Mutating a nanobody against a cellobiose-specific PTS IIA component

The target is the cellobiose-specific IIA component of a PTS system from Bacillota.

Target sequence: MEDNNQFSEENVKNTMNIILNAGDARDFISKALDDVANSNYDNAKENMKKANEKLVKAHRLQTKKIQEEAEGKPIQYSVLFTHAQDTLMTINTEYNLANHLIKIFEKRDCQCKGDLNEKK

Starting nanobody, numbered sequentially along the chain: EVQLQASGGGFVQPGGSLRLSCAASGYSDNILYIGWFRQAPGKEREFVSAINARDPSDTYYADSVKGRFTISRDNSKNTVYLQMNSLRAEDTATYYCAPVVLELEGGLNVHRIYWGQGTQVTVSS

All structures and outcomes here are computed, and none has been checked by experiment.

The first mutant, Y33L/L102I, is predicted to bind worse than its parent, the starting nanobody. In the parent, Y33 in CDR1 rests against target M16 and L80, and L102 in CDR3 against target H83. The mutant cannot be placed reliably on the target, so its contacts offer no explanation.

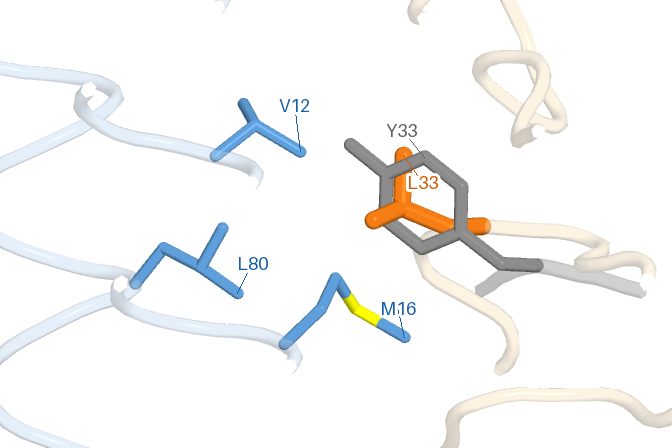
Y33L beside target V12, M16 and L80, with the old side chain gray, the new one orange and target residues blue. Throughout, dashed lines are the polar contacts of just the one model drawn; the discussion ignores those that don't recur across predictions.

With Y33S/N109M, the modelled interaction gets weaker. Serine removes the ring that lies on target M16 and L80, while methionine replaces a CDR3 asparagine that meets target H83. Lost hydrophobic packing is a plausible cause, but the mutant's binding geometry is uncertain.

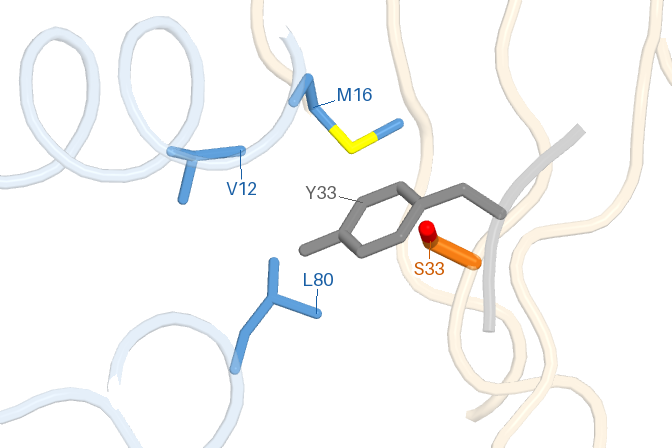
Y33S with target V12, M16 and L80.

L108P/V110M, both in CDR3, comes out behind in the prediction. The parent's L108 grazes target T90, and its V110 sits on target T87. Proline could restrict the loop and methionine could crowd it, though there is no dependable model of the complex to check either idea.

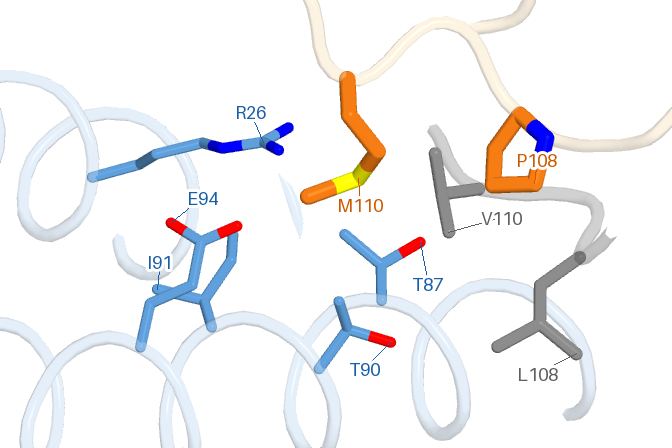
L108P/V110M overlaid on the parent's pose, with target R26, T87, T90, I91 and E94.

The CDR3 pair L102A/H111L is predicted to be advantageous and becomes the parent. Alanine at 102 gives up the contact with target H83. Binder H111 lay among target I19, L80, H83, A84 and T87, hydrogen bonding to the backbone of L80 and A84. Leucine loses those bonds but still packs against I19, H83 and A84 and keeps the backbone hydrogen bond to T87. This largely nonpolar site may prefer a side chain that is cheaper to remove from water, although the two mutations cannot be separated.

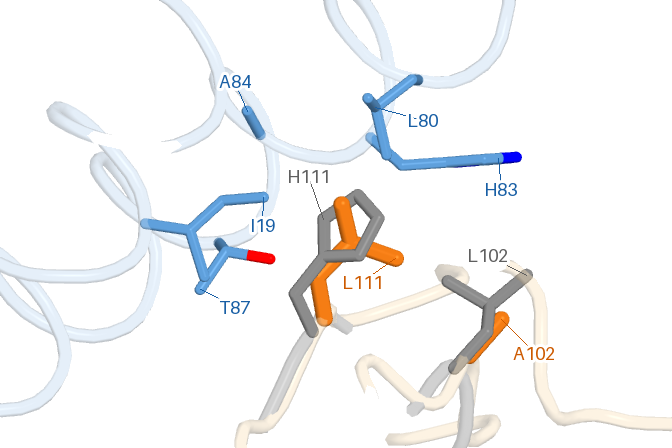
L102A/H111L with target I19, L80, H83, A84 and T87.

Y33F/R112Y makes the modelled interaction stronger, and both mutations are carried forward. Without its hydroxyl, the ring at binder position 33 still covers target M16 and L80. In CDR3, R112 held a positive charge near target R26, whereas tyrosine packs against that arginine and hydrogen bonds to it. Relief of charge repulsion and a less polar ring on a hydrophobic patch could each contribute.

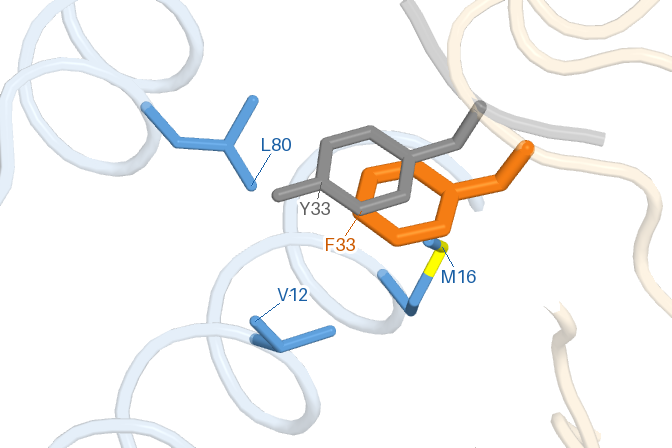
Y33F with target V12, M16 and L80.

N52D/D58G, in CDR2, comes out ahead in the prediction and is the new parent. Neither original residue holds a steady contact with the target; afterwards D52 only brushes target Q6 and F7, and G58 stays uninvolved. The clearer changes lie elsewhere: binder F33 and Y60 now meet target F7, and binder F47 meets target K13, while L111 slips off target A84. The benefit may therefore be indirect, through a small shift in the loop or in how the nanobody sits.

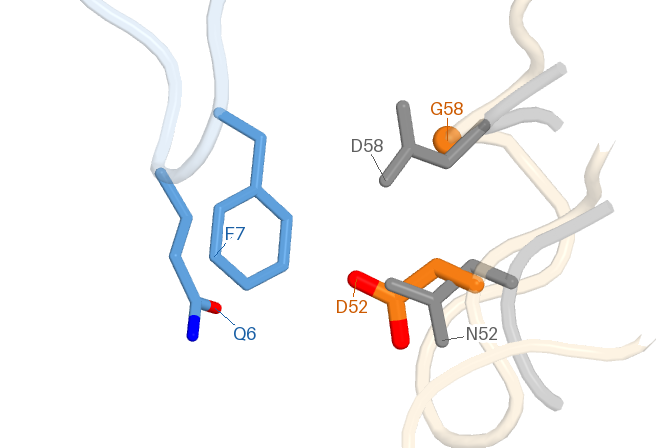
N52D/D58G with target Q6 and F7.

F33N/Y112Q is predicted to bind far worse. The parent's F33 spans a hydrophobic patch of target F7, V12, M16 and L80, but the small, polar asparagine scarcely reaches M16 and L80. Glutamine at 112 likewise only skims target R26. Binder Y60 also leaves target F7, and binder L108 leaves target D86. Losing both aromatic surfaces probably outweighs the packing gained elsewhere, such as binder L32 on target L80.

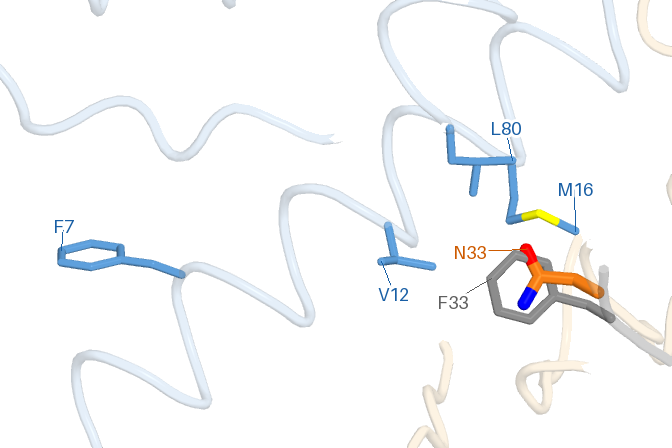
F33N with target F7, V12, M16 and L80.

Restoring the starting residues through F33Y/Y112R is predicted to be damaging. Y33 keeps target M16 and L80 but loses F7 and V12, and R112 again faces the like charge of target R26. This agrees with the earlier gain from the opposite changes, still without showing which position matters more.

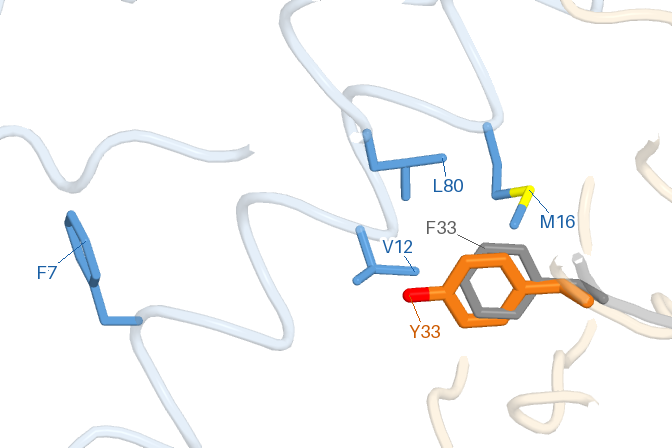
F33Y with target F7, V12, M16 and L80.

For D52F/L108Q, the modelled interaction gets weaker. Phenylalanine lies more fully against target Q6 and F7 than aspartate did, and glutamine trades leucine's packing on target D86 for a hydrogen bond to target T90. These contacts look reasonable and do not account for the decline.

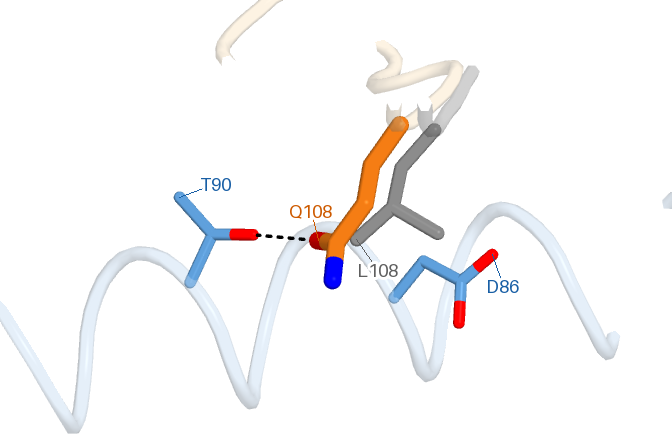
L108Q with target D86 and T90.

T59S/V100G comes out far behind in the prediction. T59 in CDR2 has only a glancing contact with target E9, while V100 in CDR3 sits on target M16 and I19. Glycine removes that hydrophobic side chain and makes the backbone more flexible, so it is the likelier cause. This remains an inference, since the mutant has no trustworthy placement on the target.

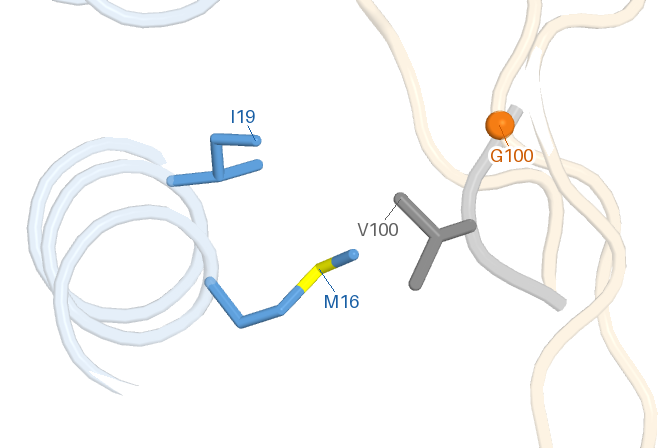
V100G with target M16 and I19.

L108K/N109Q is predicted to be tolerated, about level with the parent, which is retained. Lysine preserves the packing against target D86 and adds a hydrogen bond to target T90. Glutamine stays on target H83 and gains a backbone hydrogen bond to it. This stretch of CDR3 seems to accept long polar side chains, with the new bonds perhaps merely replacing bonds to water.

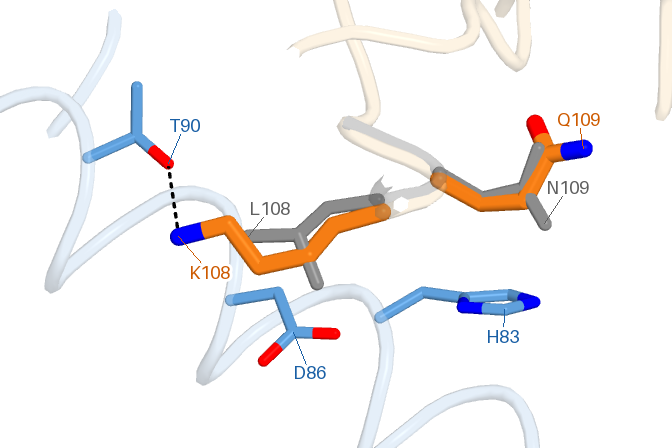
L108K/N109Q with target H83, D86 and T90.

With F33Y/L111D, the modelled interaction gets much weaker. Y33 again reaches only target M16 and L80. Aspartate keeps leucine's contacts with target I19, H83 and T87 and even adds a hydrogen bond to H83. It also puts a charge beside nonpolar I19, and the cost of shedding its water probably exceeds what that bond returns.

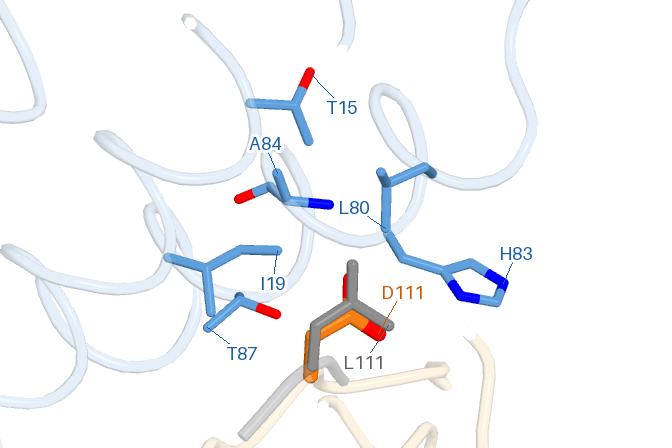
L111D with target T15, I19, L80, H83, A84 and T87.

R54L/L111Q is predicted to be severely damaging. Position 54 in CDR2 has no lasting contact with the target as either residue. Glutamine at 111 still meets target I19 and H83 and keeps the backbone bond to T87, so the contacts alone do not explain the loss. Taken with the aspartate mutant, the result suggests that polarity is unwelcome at 111 even without a charge, though an indirect effect of R54L is possible.

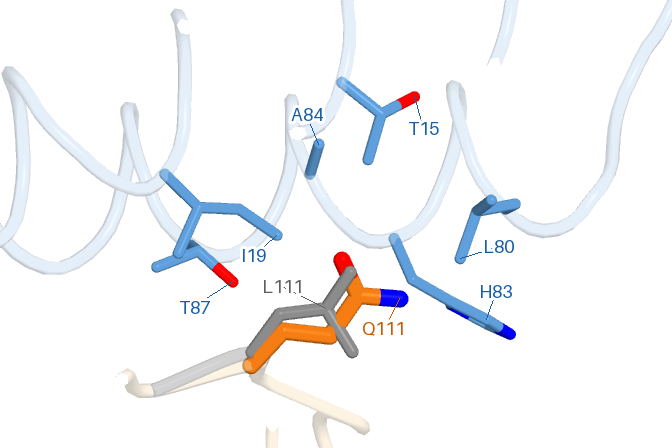
L111Q with target T15, I19, L80, H83, A84 and T87.

F33R/L108Y falls far behind the parent in the prediction. Arginine reaches target V12 and L80 but loses F7 and M16, and it brings a charge to a hydrophobic patch. Tyrosine at 108 makes only faint contact with target D86, where leucine packed. Both changes may hurt, and new packing of binder L111 against target L80 and A84 does not make up for them.

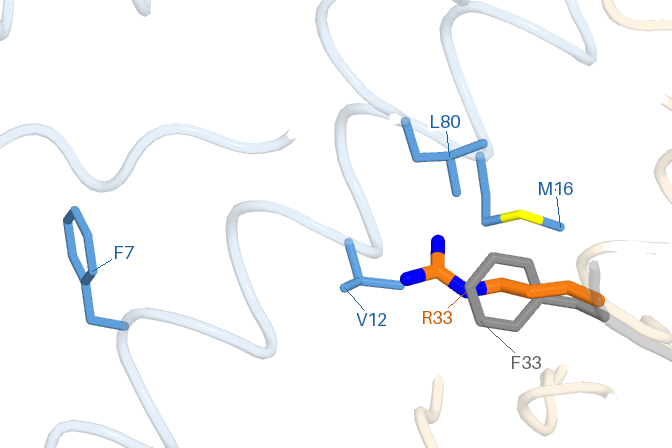
F33R with target F7, V12, M16 and L80.

F33V/V100I is predicted to bind worse. Isoleucine at 100 keeps the contacts with target M16 and I19, while valine at 33 holds M16 and L80 but falls short of F7 and V12. In the framework, Y60 loses target F7 and Y61 loses its backbone hydrogen bond to target E9. Being hydrophobic appears insufficient at position 33 without the reach of a ring.

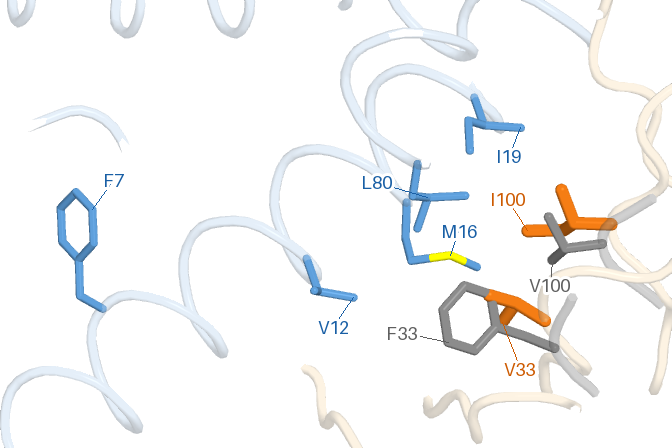
F33V/V100I with target F7, V12, M16, I19 and L80.

The best design overall carries Y33F/N52D/D58G/L102A/H111L/R112Y. It is predicted to bind far better than the starting nanobody, with moderate confidence in the modelled interface.

Final sequence: EVQLQASGGGFVQPGGSLRLSCAASGYSDNILFIGWFRQAPGKEREFVSAIDARDPSGTYYADSVKGRFTISRDNSKNTVYLQMNSLRAEDTATYYCAPVVAELEGGLNVLYIYWGQGTQVTVSS

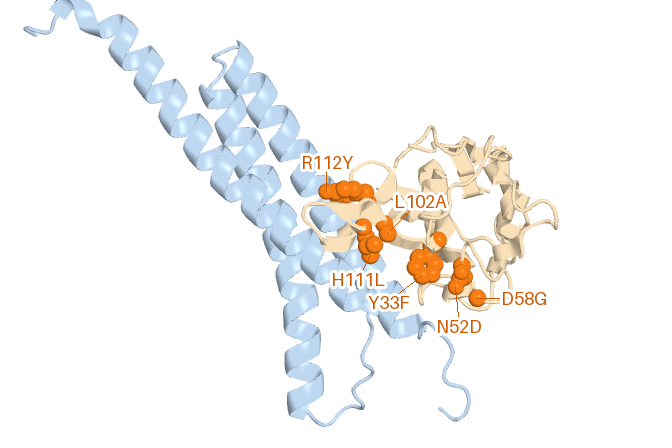
The whole final complex, with the target pale blue, the nanobody pale orange and side chains that differ from the start as orange spheres.

The predictions favor a binder that covers the target's helical face with nonpolar side chains: phenylalanine at 33 over target F7, V12, M16 and L80, valine at 100 on M16 and I19, and leucine at 111 against I19 and H83. They also favor tyrosine at 112 beside target R26, and the D52/G58 pair in CDR2 despite its scant direct contact. Binder positions 108 and 109 accept lysine and glutamine together without gain. Since the mutations all came in pairs, each single-position preference is inferred.

The unmutated framework also carries much of the modelled interface. Its aromatic F37, F47 and Y60 pack against the target, while E44 forms salt bridges with target K54 and K57, D63 with K13, and K66 with E9.

The predictions argue against small, polar or charged residues at binder position 33, polar residues at 111, glycine at 100 and a positive charge next to target R26. Added hydrogen bonds bring no dependable predicted benefit, least of all where they put a polar group into the hydrophobic center.